# Designing a minibinder against an Algihabitans VOC family protein

The target is a VOC family protein from Algihabitans.

Target sequence: MTHGAIVWNELATNDVEAVTGFYGDLLGWKAKSQPMPGGGTYWVWQHADADPDADPSKVGLGGAFQMEGPQFEGLRAHWGVYMTVDDCDAACEKVGALGGKVVQPPFDVPGVGRIAMVADPAGAVFGIMTPETGD

Starting binder: MKKYKNMSEEEQEELEEEAEKVLEKAIEEAKKRIENGEDDEELYRFLSFLHPPVPQLIKIFNN

All structures and effects here come from computational prediction, and none has been measured.

## L43Y/L47H/I60M

In the starting binder, Leu43 only grazes the target's Val103, Leu47 rests on its Gln71, and Ile60 lies against its Trp8. The prediction is that L43Y/L47H/I60M leaves the binder about equally potent, so the starting design remains the running best.

The pose shifts. Tyr43 spreads over the target's Lys101, Val103 and Val125, His47 moves to its His78, and Met60 stays on its Trp8. Binder Asp40 loses a salt bridge, so gains and losses may cancel.

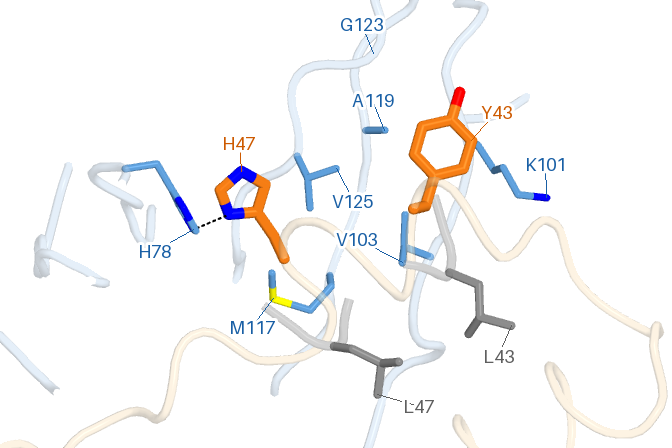
L47H and L43Y near target His78, Lys101, Val103 and Val125, with the old binder laid onto the new pose (old side chains gray, new ones orange, target residues blue). In every panel, a dashed line is a polar contact in that particular model; the discussion ignores those that don't recur across predictions.

## L47Y/H51M

Binder Leu47 touches the target's Gln71, and the loop residue His51 sits against target Tyr42 and Phe65. Binding-wise, the L47Y/H51M variant is predicted to be essentially unchanged, and it is not kept.

Tyr47 adds target Phe72, while Met51 trades target Tyr42 for Met36 and Phe72. The extra nonpolar contact brings no evident benefit.

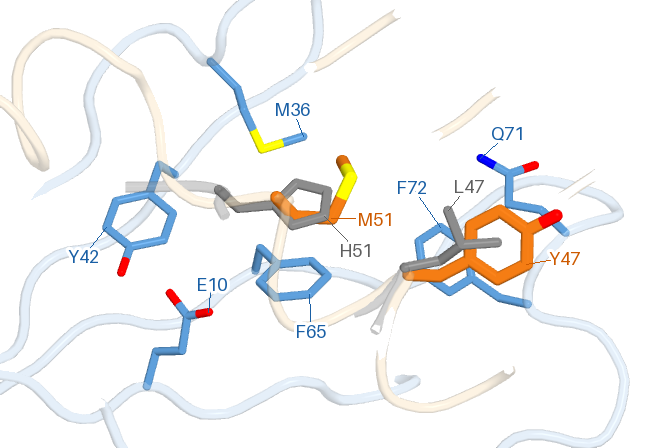
H51M and L47Y beside target Met36, Tyr42, Phe65, Gln71 and Phe72.

## R45I/P52M

Arg45, in the binder's second helix, lies across target Leu75, His78 and Val125. Binder Pro52 meets target Glu10 and Tyr42. For binding to the target, R45I/P52M is predicted to be highly beneficial, and it becomes the running best.

Ile45 touches just Val125, and Met52 contacts the target's Trp8 and Tyr42. Plausibly, isoleucine avoids placing a charge on a greasy patch, while methionine reaches aromatic surface that proline cannot. Either change could account for the gain.

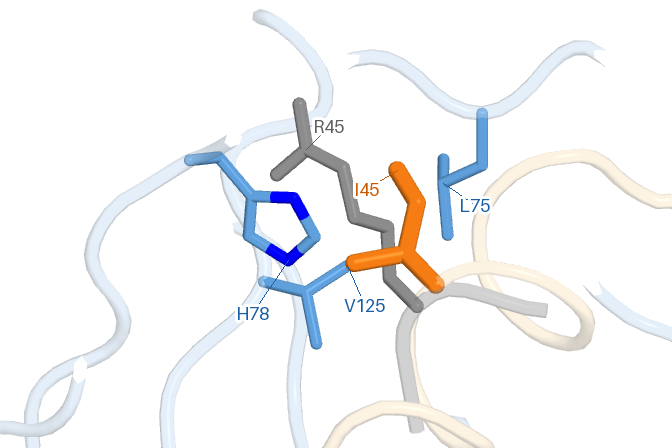
R45I with target Leu75, His78 and Val125.

## S8T/L57M

Binder Ser8 has no steady target contact, and Leu57, in the third helix, just brushes target Val112. In the model, the S8T/L57M variant binds more strongly than the running best, so both changes carry forward.

Thr8 still makes no lasting contact, but Met57 settles onto Val112. A flexible side chain closing a small gap is the likelier explanation, though neither change is tried alone.

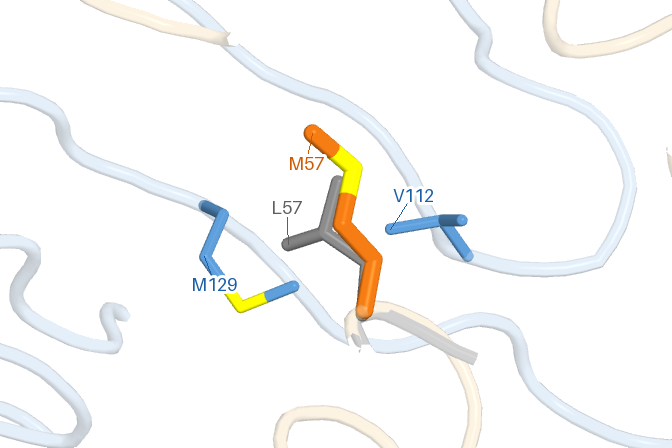
L57M with target Val112 and Met129.

## L23N/E42Y

Leu23, in the binder's first helix, covers target Phe107 and Val109. Binder Glu42 forms a salt bridge with target Lys101 and touches Val125. L23N/E42Y may render the binder far less potent than the running best, according to the prediction, and is dropped.

The model cannot place this candidate reliably, so its contacts are unknown. Asparagine is a poor chemical match for those two nonpolar residues, but the tyrosine could also contribute.

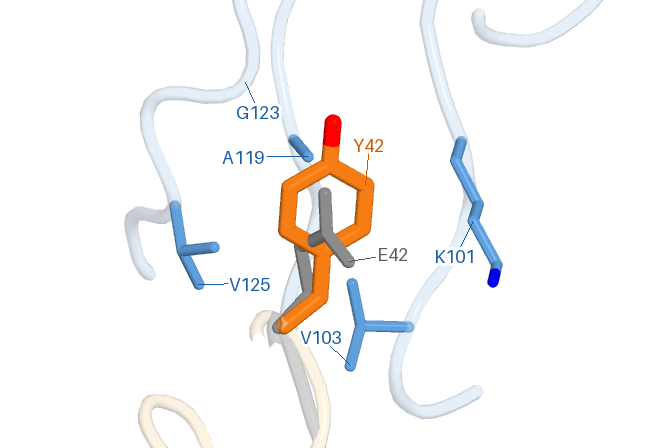
E42Y near target Lys101, Val103, Ala119 and Val125.

## L23F/L43Y

Binder Leu23 sits on the target's Phe107 and Val109, while Leu43 hardly reaches its Val103. Predicted binding of the L23F/L43Y variant is severely impaired, and the running best stands.

Phe23 adds target Ile115, and Tyr43 packs against Lys101 and Val103. Meanwhile, binder Leu50 loses Ile115 and its backbone hydrogen bond to target Tyr82, which now bonds to binder Phe49. L43Y was tolerated in another combination, so I suspect the larger ring at 23 crowds the loop.

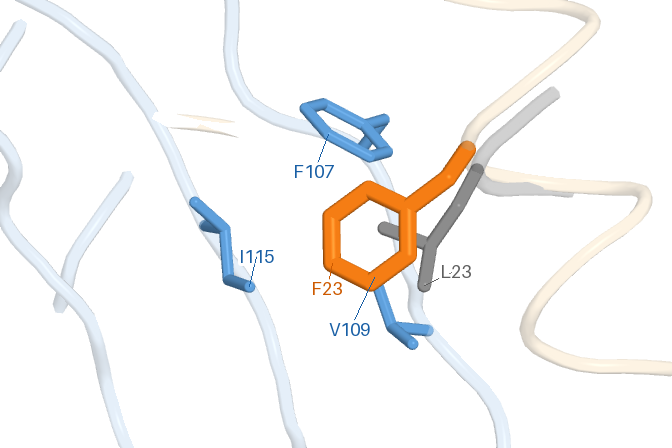
L23F with target Phe107, Val109 and Ile115.

## L15M/F46E

Binder Leu15 leans on the target's Pro110 and Gly111, and Phe46 covers its Val103, Gln104 and Met117. L15M/F46E is computed to be highly detrimental to binding and is discarded.

No trustworthy pose emerges. Putting a carboxylate on a mostly nonpolar surface is probably costly, although an effect of Met15 cannot be excluded.

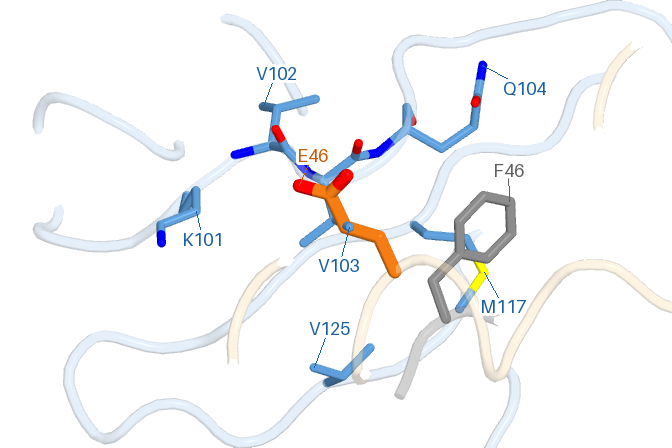
F46E near target Val103, Gln104 and Met117, with the variant laid onto the earlier design's pose.

## M1L/M52I

The binder's Met1 now has no stable target contact, while Met52 touches target Trp8 and Tyr42. The M1L/M52I variant is expected to bind about as strongly as the running best, which stays in place.

Leu1 merely skims target Glu132, and Ile52 adds target Tyr82. This aromatic site seems to accept either nonpolar side chain.

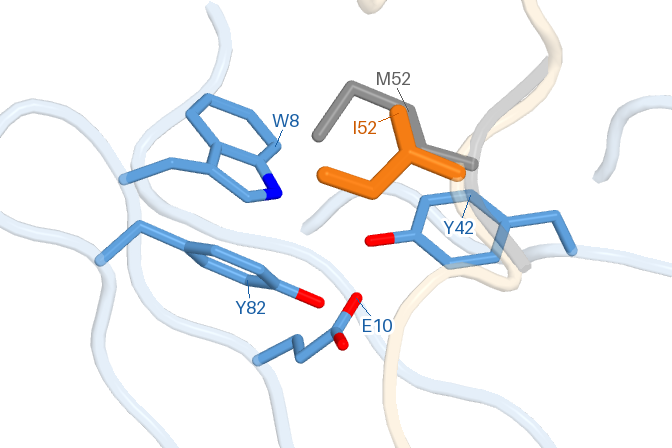
M52I among target Trp8, Glu10, Tyr42 and Tyr82.

## L15F/P53L

Binder Leu15 contacts the target's Pro110 and Gly111, and Pro53, just before the third helix, rests on its Tyr42. Modelling suggests that L15F/P53L renders the binder much less potent, so it is set aside.

The binder's placement is too uncertain to read contacts from. Phenylalanine may be too bulky at 15, or the loop may need proline's rigidity. Both candidates that replace Leu15 lose a reliable pose, but each carries a second change.

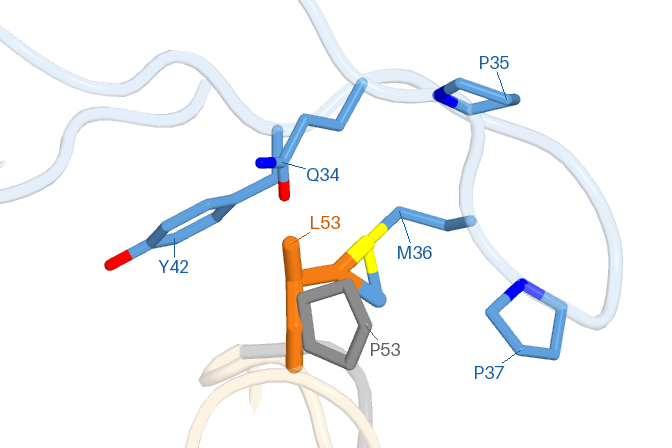
P53L near target Gln34, Met36, Pro37 and Tyr42.

## E42L/Y44R/Q56L

Binder Glu42 pairs with target Lys101 and touches Val125, Tyr44 grazes target Gln71 and Leu75, and Gln56 hydrogen-bonds to target Gln34. Binding-wise, the E42L/Y44R/Q56L variant is improved in the model, and it takes over as the running best.

Leu42 fits against the target's Ala119, Gly123 and Val125, Arg44 meets its Gln71, and Leu56 lies on its Tyr42, Pro56 and Ser57. Nonpolar packing may outweigh the lost salt bridge and hydrogen bond, since both compete with water. The credit belongs to the three changes as a group.

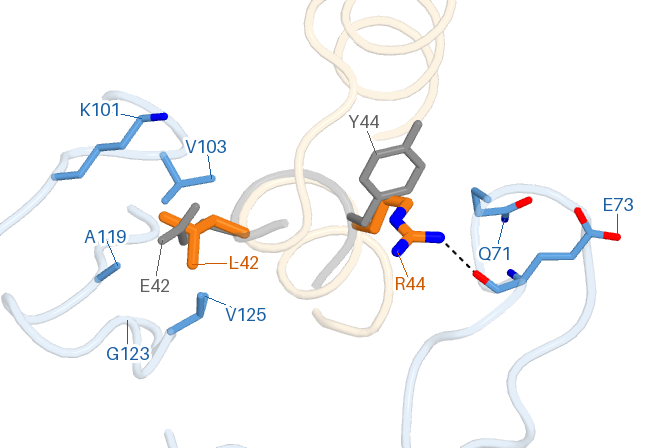
E42L and Y44R with target Gln71, Lys101, Ala119, Gly123 and Val125.

## L23G/D40Q

Binder Leu23 packs against target Phe107 and Val109, whereas Asp40 has no steady partner on the target here. For binding, L23G/D40Q is predicted to be detrimental, and it is not adopted.

Neither new residue holds a target contact, and salt bridges gained elsewhere do not rescue the candidate. Glycine removes the packing and tends to destabilize helices. With asparagine, phenylalanine and glycine all appearing in poorer candidates, position 23 seems to need both leucine's size and its nonpolar character.

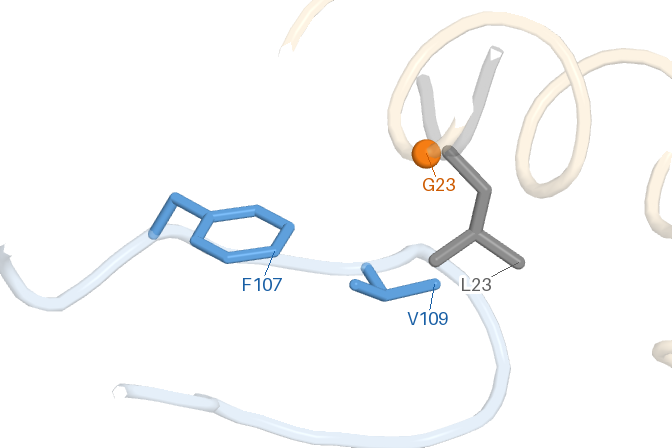
L23G with target Phe107 and Val109.

## L43K/F61Y

Binder Leu43 sits at the margin of target Val103, while Phe61 nestles among target Val7, Tyr82, Val112 and Met129. The L43K/F61Y variant is modelled as binding far less strongly than the running best and is rejected.

Lys43 remains marginal, Tyr61 loses Tyr82, and binder Arg33 loses its hydrogen bond to the Val103 backbone. The hydroxyl may fit badly in a largely nonpolar pocket, or the lysine may disturb the binder's own packing.

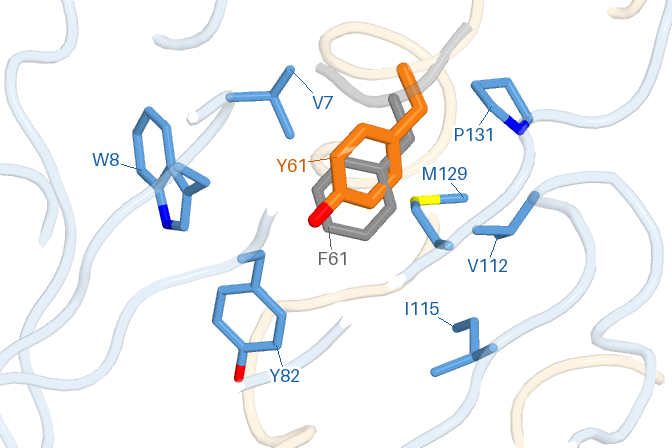
F61Y among target Val7, Tyr82, Val112 and Met129.

## E41L/F49Q

Binder Glu41 lightly touches target Leu75. Phe49 lies across the target's strands, contacting Gly80, Tyr82, Met117, Val125 and Phe126. E41L/F49Q may make the binder less potent, by the model's estimate, so the running best is retained.

Leu41 is just as peripheral, but Gln49 keeps only Met117. The likely cost is the broad hydrophobic surface that the ring covered.

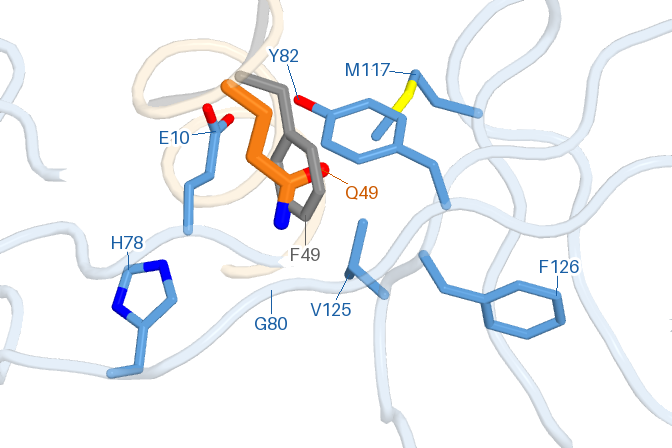
F49Q with target Gly80, Tyr82, Met117, Val125 and Phe126.

## L43M/I45Y/I58N

Binder Leu43 skims target Val103, Ile45 now contacts target Leu75, His78 and Val125, and Ile58 rests on target Gly111. Computed binding is impaired for the L43M/I45Y/I58N variant, which is not carried forward.

Met43 stays marginal, Tyr45 keeps the same partners, and Asn58 only brushes the target's Gly111 and Val112. Looser packing at 58 or excess bulk at 45 could be responsible.

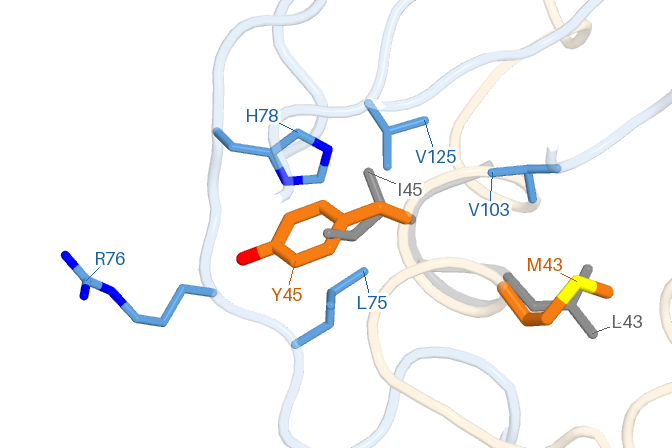
I45Y and L43M near target Leu75, His78, Val103 and Val125.

## M1R/M52I

Binder Met1 makes no persistent target contact, and Met52 lies against target Trp8 and Tyr42. M1R/M52I is predicted to be beneficial for binding and becomes the running best.

Arg1 forms a salt bridge with target Glu132, and Ile52 again adds target Tyr82. Since M52I was neutral alongside M1L, the arginine is the probable source of the gain, though that comparison was made on an earlier design.

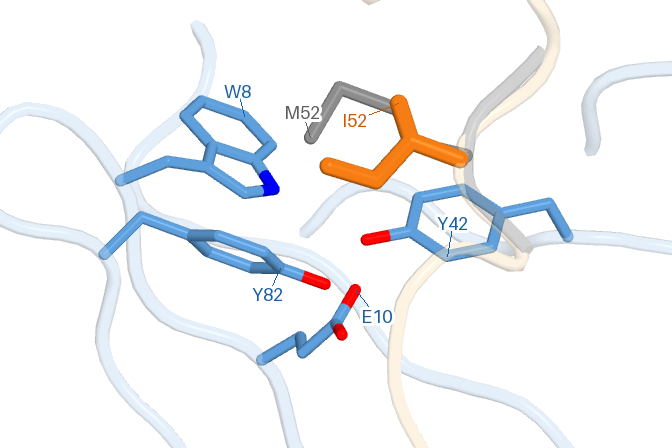
M52I with target Trp8, Glu10, Tyr42 and Tyr82.

## V22A/H51F

Binder Val22 touches the target's Phe107, Val109 and Pro110, and His51 touches its Phe65. The V22A/H51F variant should, by prediction, bind about as strongly as the running best, so neither change is kept.

Ala22 barely reaches its old partners, while Phe51 adds target Met36, Tyr42 and Phe72. The effects may offset each other, but added contact at 51 also brought no clear gain in the methionine candidate.

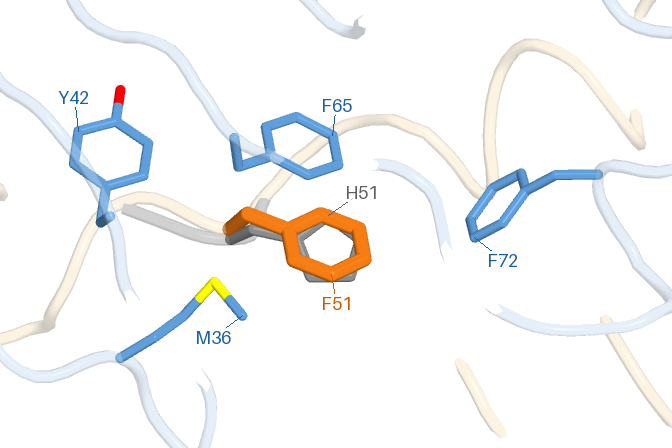
H51F among target Met36, Tyr42, Phe65 and Phe72.

## I45W/I60F

Binder Ile45 sits on target Leu75, His78 and Val125, and Ile60 on target Trp8 and Ser57. The model indicates that I45W/I60F renders the binder far less potent, and it is dropped.

Both rings keep the same partners, but binder Leu50 loses target Phe107 and binder Phe61 loses target Tyr82. Extra bulk may pry neighboring contacts apart. That would fit position 45, where arginine, tyrosine and tryptophan all accompany poorer predictions than isoleucine.

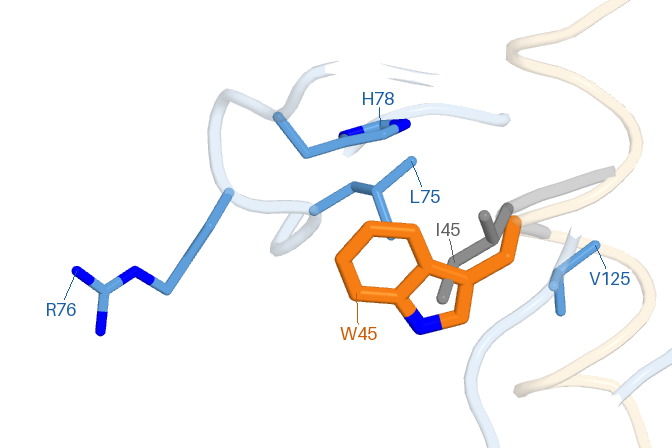
I45W with target Leu75, Arg76, His78 and Val125.

## The overall best design

The best design combines M1R/S8T/E42L/Y44R/R45I/P52I/Q56L/L57M. It has a confidently modelled interface and is predicted to bind far better than the starting binder.

Final binder: RKKYKNMTEEEQEELEEEAEKVLEKAIEEAKKRIENGEDDELLRIFLSFLHIPVPLMIKIFNN

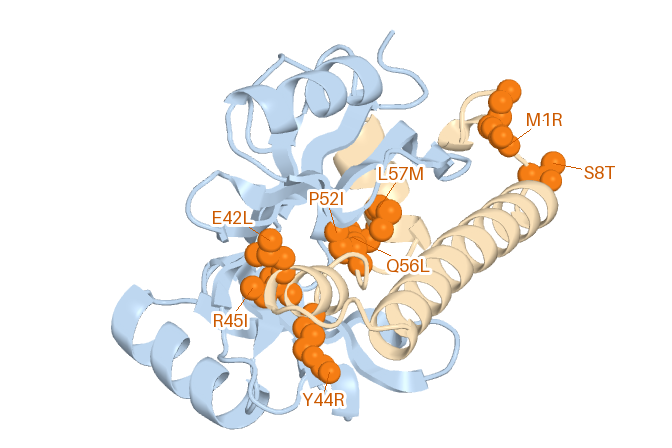
The whole final complex, with the target pale blue, the binder pale orange and side chains that differ from the start as orange spheres.

## What this target wants from a binder

The predictions favor nonpolar side chains of well-matched size, though paired changes make single-position conclusions tentative. Binder Phe46 and Phe49 cover the target's strands around Met117, Phe61 fills the pocket by its Val7 and Met129, and Leu23 fits its Phe107 and Val109. Binder Leu15 and Pro53 also look worth preserving.

Around these anchors, the favored binder residues are aliphatic: Leu42 and Ile45 near target Val125, isoleucine or methionine at 52 against target Trp8, Leu56 on target Tyr42, and Met57 on target Val112. At the edge, a positive charge at binder position 1 complements target Glu132, while positions 47 and 51 appear tolerant.

The predictions argue against polar replacements at binder positions 23, 46, 49 and 61, and against large rings at 23 and 45. Extra contacts alone are a poor guide, especially when they come at the expense of binder Leu50's packing or its backbone hydrogen bond to target Tyr82.